The target is a response regulatory domain-containing protein from unclassified Acidobacteriota.

Target sequence: MLVVGSAASFSPAFEELGRYGYRFEEVADTQAARTYLLRHPADAVLLCLPTARAEAQGAFAWLRDVKEELPVVVISGEADMQPYLAAMECGAFDYFTSLTPVAEMERVLANAVRWRRQKVA

Starting nanobody, numbered sequentially along the chain like the target: QVQLVESGGGLVQAGDSLRLSCAASGRTFDIFAIAWFRQAPGKEREFVAAINWIVGRPYYADSVRGRFTISKDNAKNTVNLRMNSLKSEDTAIYYCAARVRYDGYGPSRESVYDYWGQGTQVTVSS

All structures and effects described here are computed predictions, and none has been confirmed by experiment.

## Trial 1

The starting design, as the current lead, receives I54S+R57H+D103E. In CDR2, I54 packs against target N111 and W115, and R57 forms salt bridges with target D94 and E104. In CDR3, D103 grazes target R64.

The variant is expected to be a weaker binder. S54 hydrogen-bonds to target N111 and R114 but leaves W115, while H57 replaces the salt bridges with hydrogen bonds. Lost packing and charge pairing may both contribute.

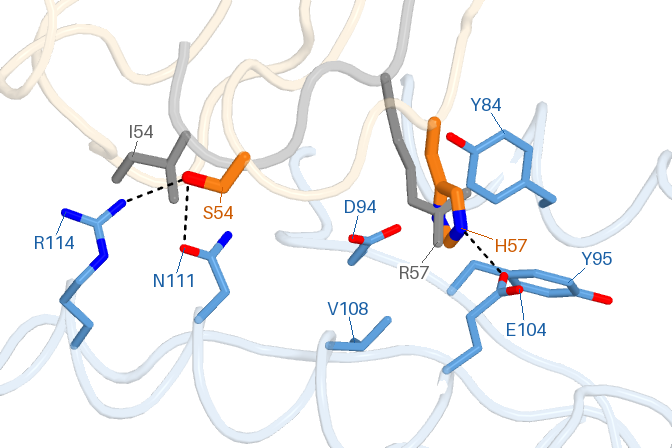
R57H and I54S near target D94, E104, N111 and R114, with old side chains gray, new ones orange and target residues blue. Each close-up shows one of several predicted models, with close polar atoms joined by dashes; the discussion ignores those that don't recur across predictions.

## Trial 2

Next comes F32H+R101S+Y105H. F32, in CDR1, rests against target F93 and W115. In CDR3, R101 brushes target E69 and W115, and Y105 lies against target R64.

A much weaker binder is expected, and no reliable pose emerges. Polar histidine may suit the target's aromatic patch less well than phenylalanine, though the swaps cannot be separated.

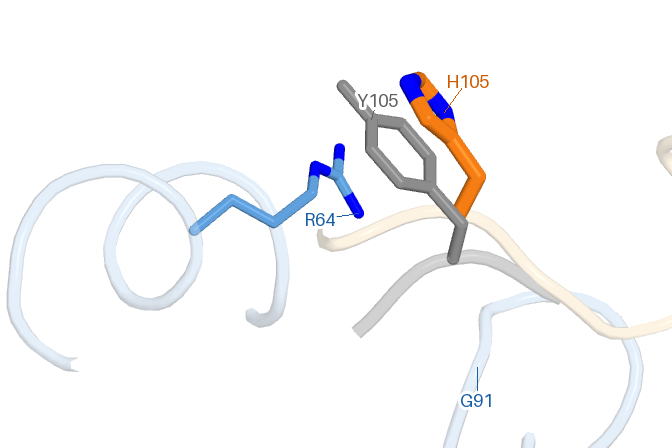
Y105H, overlaid on the lead's pose, beside target R64 and G91.

## Trial 3

F32L+I54K changes two hydrophobic residues that share target W115, with F32 also touching target F93 and I54 target N111.

This pair is expected to make a much weaker binder, whose placement is uncertain. Leucine lacks a flat ring and lysine brings charge to a greasy surface, so either could disturb the packing.

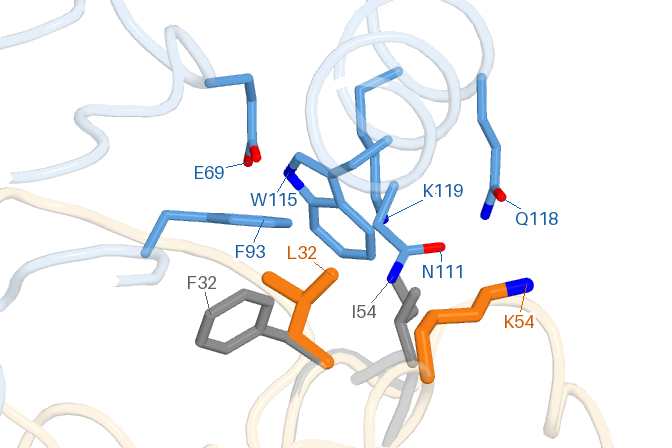
F32L and I54K, overlaid on the lead's pose, near target F93, N111 and W115.

## Trial 4

The swaps are F32Y+R101W+P107E. F32 sits on target F93 and W115, while R101 only skims target E69 and W115, and CDR3's P107 skims target M88 and E89.

With no dependable pose, the design is expected to be a far weaker binder. The added hydroxyl or bulky tryptophan may crowd the interface, and glutamate could be repelled by target E89.

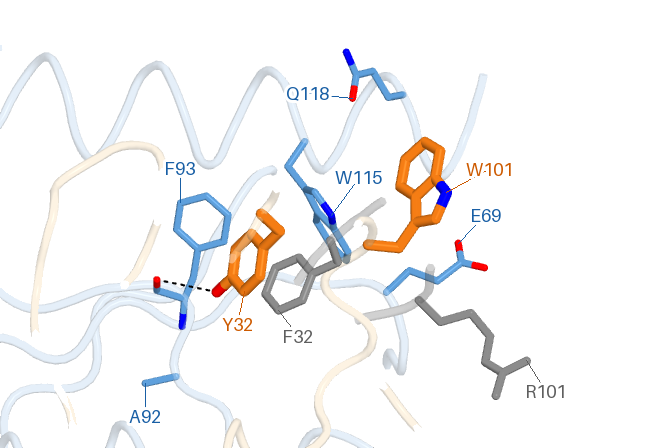
F32Y and R101W near target E69, F93 and W115.

## Trial 5

R57H+P58W+Y102K spans CDR2 and CDR3. R57 pairs with target D94 and E104, and the P58 backbone bonds to target Y84. Y102 packs on target L70, P71, F93 and W115 and hydrogen-bonds to the target backbone at G91 and F93.

The expectation is a much weaker binder, without a credible pose. R57H still allowed a pose in trial 1, so suspicion falls on the other swaps, especially charged lysine in the tyrosine's largely nonpolar site.

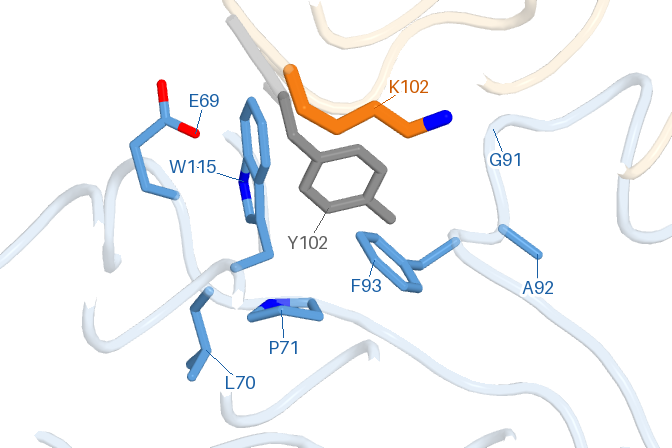
Y102K, overlaid on the lead's pose, among target L70, P71, G91 and F93.

## Trial 6

D103N+G104Y alters neighbours in CDR3. D103 hardly reaches target R64, and G104 contacts that residue through a backbone hydrogen bond.

The result is expected to be a stronger binder and becomes the current lead. Y104 keeps the backbone bond and lays its ring against target F60, L63, R64, K67, L70 and V72, while its hydroxyl bonds to the target backbone at K67, E69 and L70. The N103 backbone bonds to target R64 and E69. Filling a pocket that glycine left empty is the likeliest benefit, though removing a negative charge near target E69 may also help.

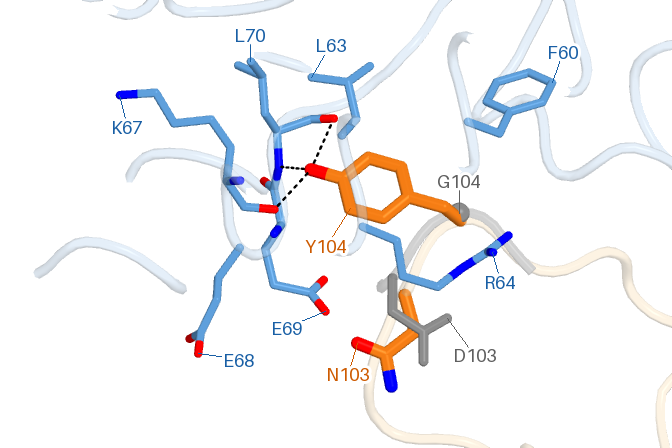
G104Y and D103N with target F60, L63, R64, K67, E69 and L70.

## Trial 7

The current lead now takes I34V+V55T+Y105S. I34, in CDR1, has no lasting target contact. V55, in CDR2, packs on target D94 and N111, and Y105 on target R64.

Together these are expected to give a stronger binder, so they are carried forward. T55 packs against target F93, S105 hydrogen-bonds to target R64, and binder R57 gains contact with target Y95. Small polar side chains may suit these partly charged surroundings, although binder Y102 loses its bond to the target F93 backbone.

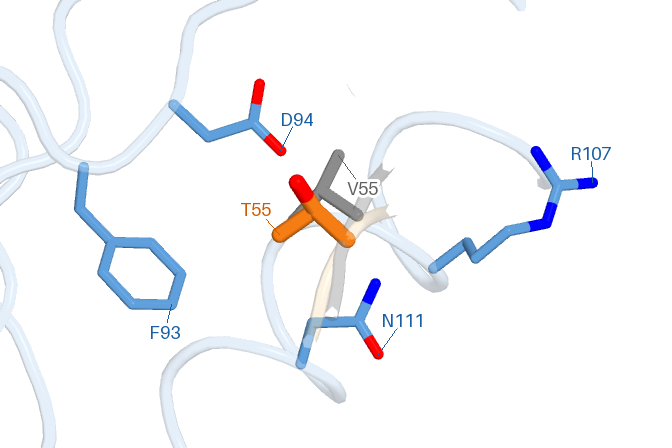
V55T near target F93, D94 and N111.

## Trial 8

I54V+P58S+R109S+E110L follows. I54 touches target N111 and W115. P58 by now makes no consistent target contact, nor do R109 and E110 in CDR3.

Again a stronger binder is expected, and this variant takes over as the current lead. V54 keeps the same partners, and the other new residues stay off the target. Binder Y102 regains its bond to the target F93 backbone, but R57 loses target E104 and Y59 loses target E89. The contacts do not clearly explain the gain, which could involve loop shape.

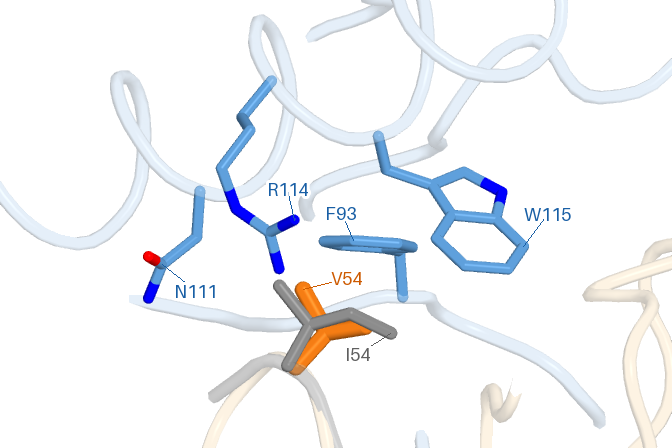
I54V near target F93, N111 and W115.

## Trial 9

V100Y+R101N+Y102I rewrites a stretch of CDR3. The V100 backbone bonds to target K119, and R101 lightly touches target E69 and W115. Y102 lies between target segments E69 to P71 and G91 to F93.

This version is expected to be a much weaker binder. Y100 preserves the backbone bond and N101 packs on target E69, but I102 retains only P71 packing and its backbone bond to E69. Isoleucine has neither the reach nor the hydroxyl to engage target G91 to F93, which probably accounts for much of the drop.

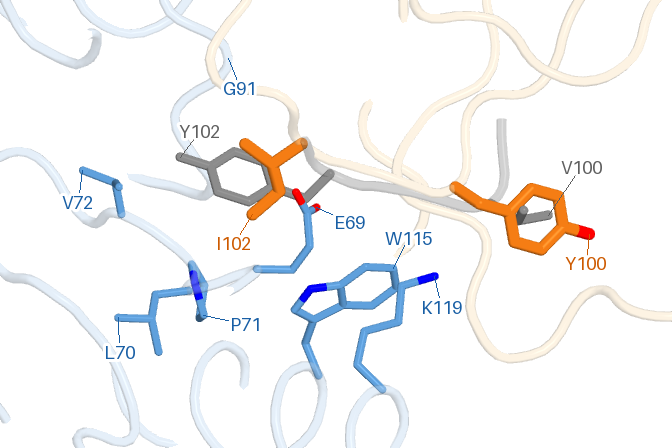
Y102I and V100Y with target E69, P71, G91 and K119.

## Trial 10

In F32W+P107S, the outgoing F32 contacts target F93 and W115, and P107 now packs on target E89.

No trustworthy pose is found, and a far weaker binder is expected. Tryptophan may be too large for the site, or losing proline may loosen CDR3. Smaller, larger and more polar replacements for F32 have all fared badly, though always alongside other swaps.

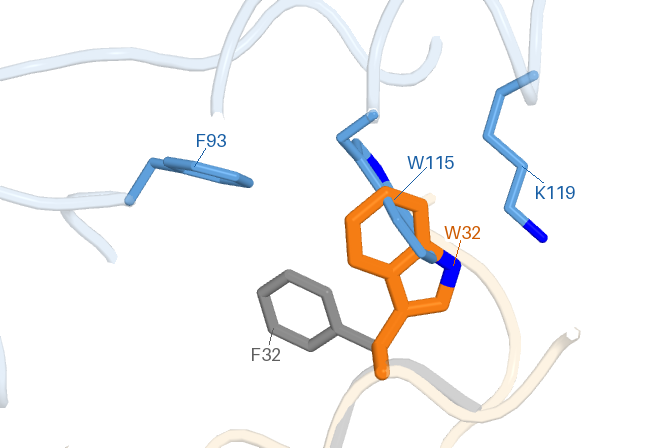
F32W, overlaid on the lead's pose, beside target F93, W115 and K119.

## Trial 11

D30Y+T55R+Y104H+S105T touches all three CDRs. D30 grazes target W115, Q118 and K119, and T55 packs on target F93 and D94. Y104 fills the pocket around target L63 and V72, while S105 brushes target R64 and G91.

The combination is expected to be a much weaker binder and has no settled pose. Histidine may be too short and polar to replace the tyrosine, and arginine may crowd position 55.

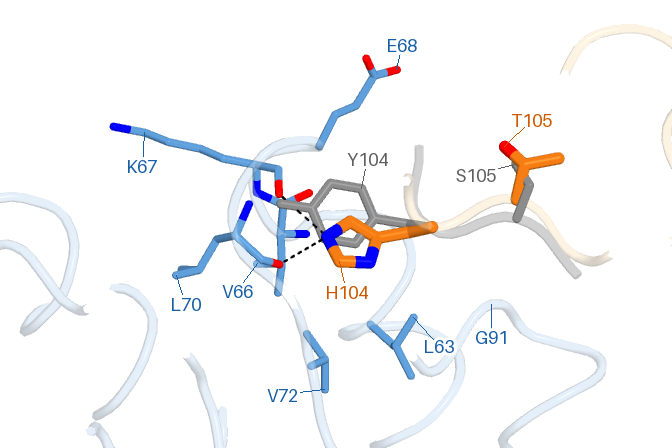
Y104H and S105T near target L63, K67, L70, V72 and G91.

## Trial 12

Y104T+S105W+P107N stays within CDR3. Y104 packs between target F60, L63, R64, L70 and V72, S105 skims target R64 and G91, and P107 meets target E89.

Here the expected result is a far weaker binder that cannot be placed reliably. Threonine would leave much of the pocket empty. Since glycine there still allowed a pose, the neighbouring swaps or an altered loop shape probably matter too.

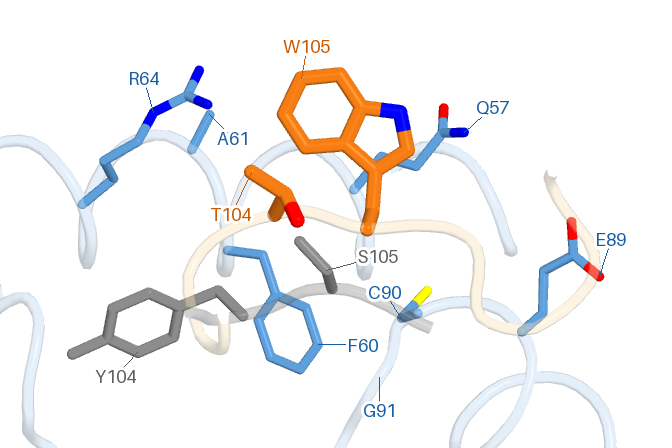
Y104T and S105W near target F60, R64, E89 and G91.

## Trial 13

The set V54I+S58T+V100A+R101G restores isoleucine at 54, where valine touches target N111 and W115. S58 is off the target, the V100 backbone bonds to target K119, and R101 grazes target E69 and W115.

A much weaker binder is the expected outcome. I54 keeps W115 but not N111, binder R57 stops packing on target D94, and A100 keeps the backbone bond. Such modest changes do not explain the size of the loss. Alanine and glycine may leave CDR3 too flexible.

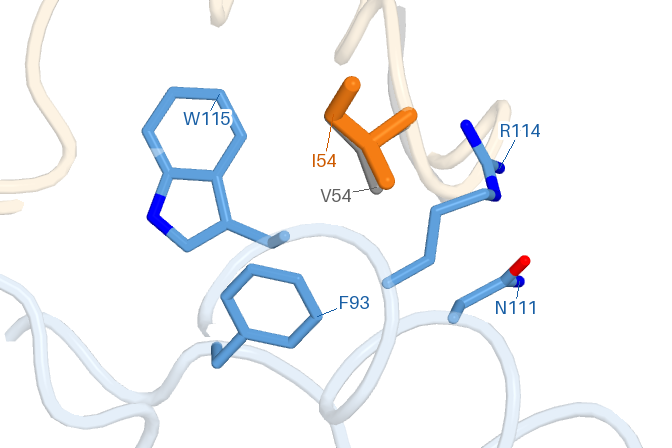
V54I beside target N111, R114 and W115.

## Trial 14

F29S+A33S+S105Y+S109R pairs two CDR1 swaps with two CDR3 reversions. F29 packs on target Q118 and bonds to it through the backbone. S105 lightly touches target R64 and G91, while A33 and S109 lack stable target contacts.

The design is expected to be a weaker binder. S29 only grazes Q118, and Y105 packs on R64 again. Binder N103 and Y104 lose bonds to target E69 and K67 respectively, suggesting a small shift in CDR3.

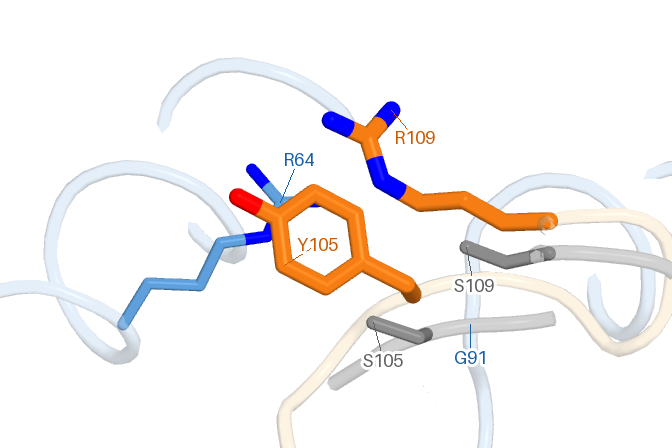
S105Y and S109R, with target R64 and G91 drawn.

## Trial 15

F29N+Y102F+Y104L replaces three aromatic residues. F29 contacts target Q118. Y102 hydrogen-bonds to the target backbone at G91 and F93, and Y104 does so at K67 and L70, both with extensive packing.

These swaps are expected to yield a much weaker binder, and no convincing pose appears. Both replacements in CDR3 remain hydrophobic but lack a hydroxyl, hinting that nonpolar bulk alone is insufficient.

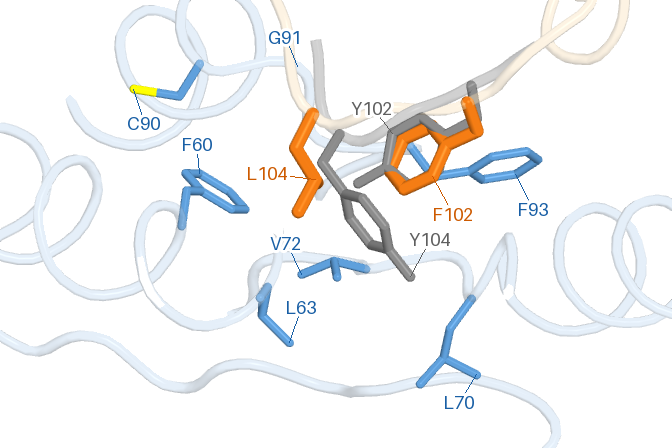
Y102F and Y104L among target F60, L63, L70, V72, G91 and F93.

## Trial 16

A33S+S105Y+S109R repeats trial 14 with F29 left in place. Of the outgoing residues, only S105 reaches the target, brushing R64 and G91.

This too is expected to be a weaker binder, so the earlier decline did not require F29S. Y105 packs on target R64, while binder Y59, N103 and P107 lose contacts with target M88, E69 and E89 respectively. The larger residue at 105 may nudge the loop, but the other swaps could act indirectly.

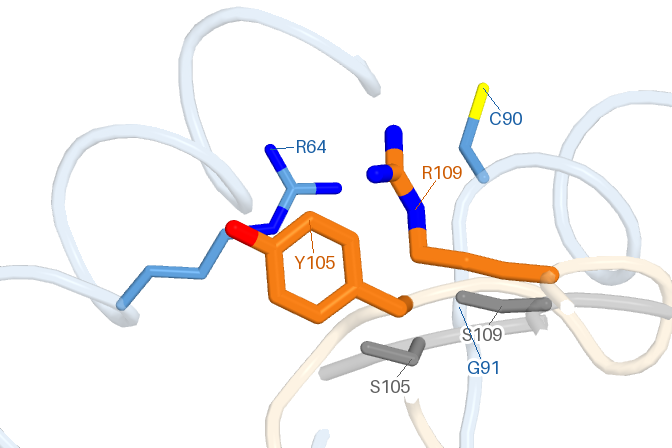
S105Y and S109R, shown with target R64, C90 and G91.

## Trial 17

The swaps are T55W+R57Y+Y102A+Y104D. T55 lies against target F93 and D94, and R57 forms a salt bridge with D94 and a hydrogen bond with target Y95. Y102 and Y104 occupy adjacent sites that share target L70.

The variant lacks a reliable pose and is expected to be a far weaker binder. It removes the salt bridge and both tyrosine rings and puts a negative charge at a hydrophobic pocket, any of which could hurt.

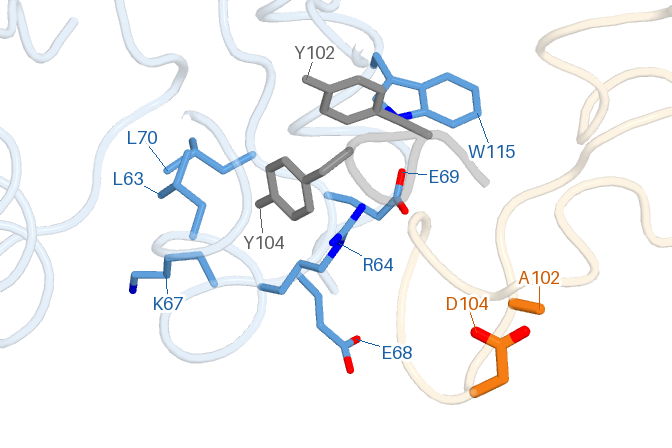
Y104D and Y102A, overlaid on the lead's pose, near target L63, R64, E69 and L70.

## Trial 18

Y102W+S105Q changes the tyrosine that spans target E69 to P71 and G91 to F93, along with the serine that skims target R64 and G91.

A much weaker binder is expected. W102 keeps the packing partners and adds target V72, but loses the bond to the target F93 backbone, while Q105 touches little. Binder Y104 loses packing on target L70, and P107 on target E89. The larger ring may displace its neighbours, though glutamine could share the blame.

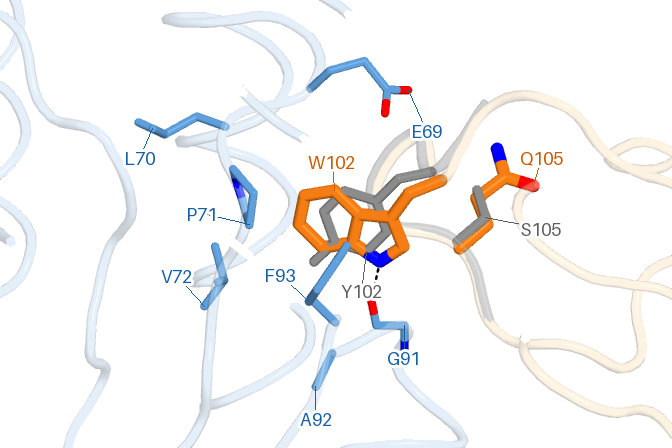
Y102W and S105Q with target E69, L70, P71, V72, G91 and F93.

## What the predictions favor

The best design comes from trial 8 and carries I34V+I54V+V55T+P58S+D103N+G104Y+Y105S+R109S+E110L. It is expected to be a much stronger binder than the start, with a moderately confident predicted interface.

Final sequence: QVQLVESGGGLVQAGDSLRLSCAASGRTFDIFAVAWFRQAPGKEREFVAAINWVTGRSYYADSVRGRFTISKDNAKNTVNLRMNSLKSEDTAIYYCAARVRYNYSGPSSLSVYDYWGQGTQVTVSS

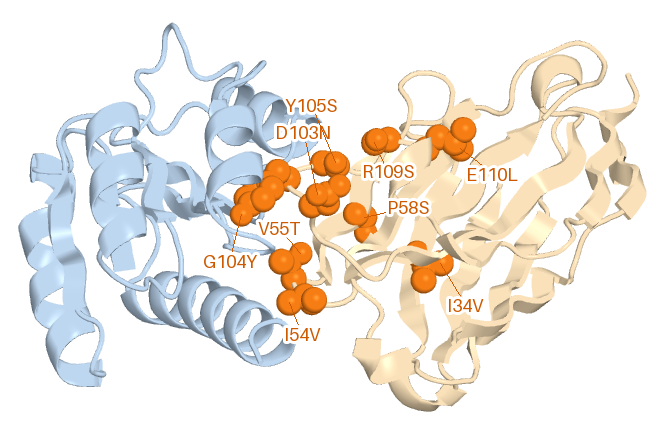
The final complex, with the target pale blue, the binder pale orange and side chains that differ from the start as orange spheres.

The predictions favor two CDR3 tyrosines that combine ring packing with hydrogen bonds to the target backbone. Binder Y102 bridges target E69 to P71 and G91 to F93, while Y104 fills the pocket of target F60, L63, R64, L70 and V72. Around them, the preferred design has neutral N103, small S105 and P107 against target E89.

On the other side, the predictions favor binder F32 against target F93 and W115, a compact hydrophobic residue at 54 beside W115, threonine at 55, and R57 paired with target D94.

The changes to avoid are replacing F32 or either tyrosine, even with another aromatic, putting charge at their hydrophobic sites, and trimming V100 and R101 together. Every swap was tested in combination, so these preferences are inferences from recurring patterns.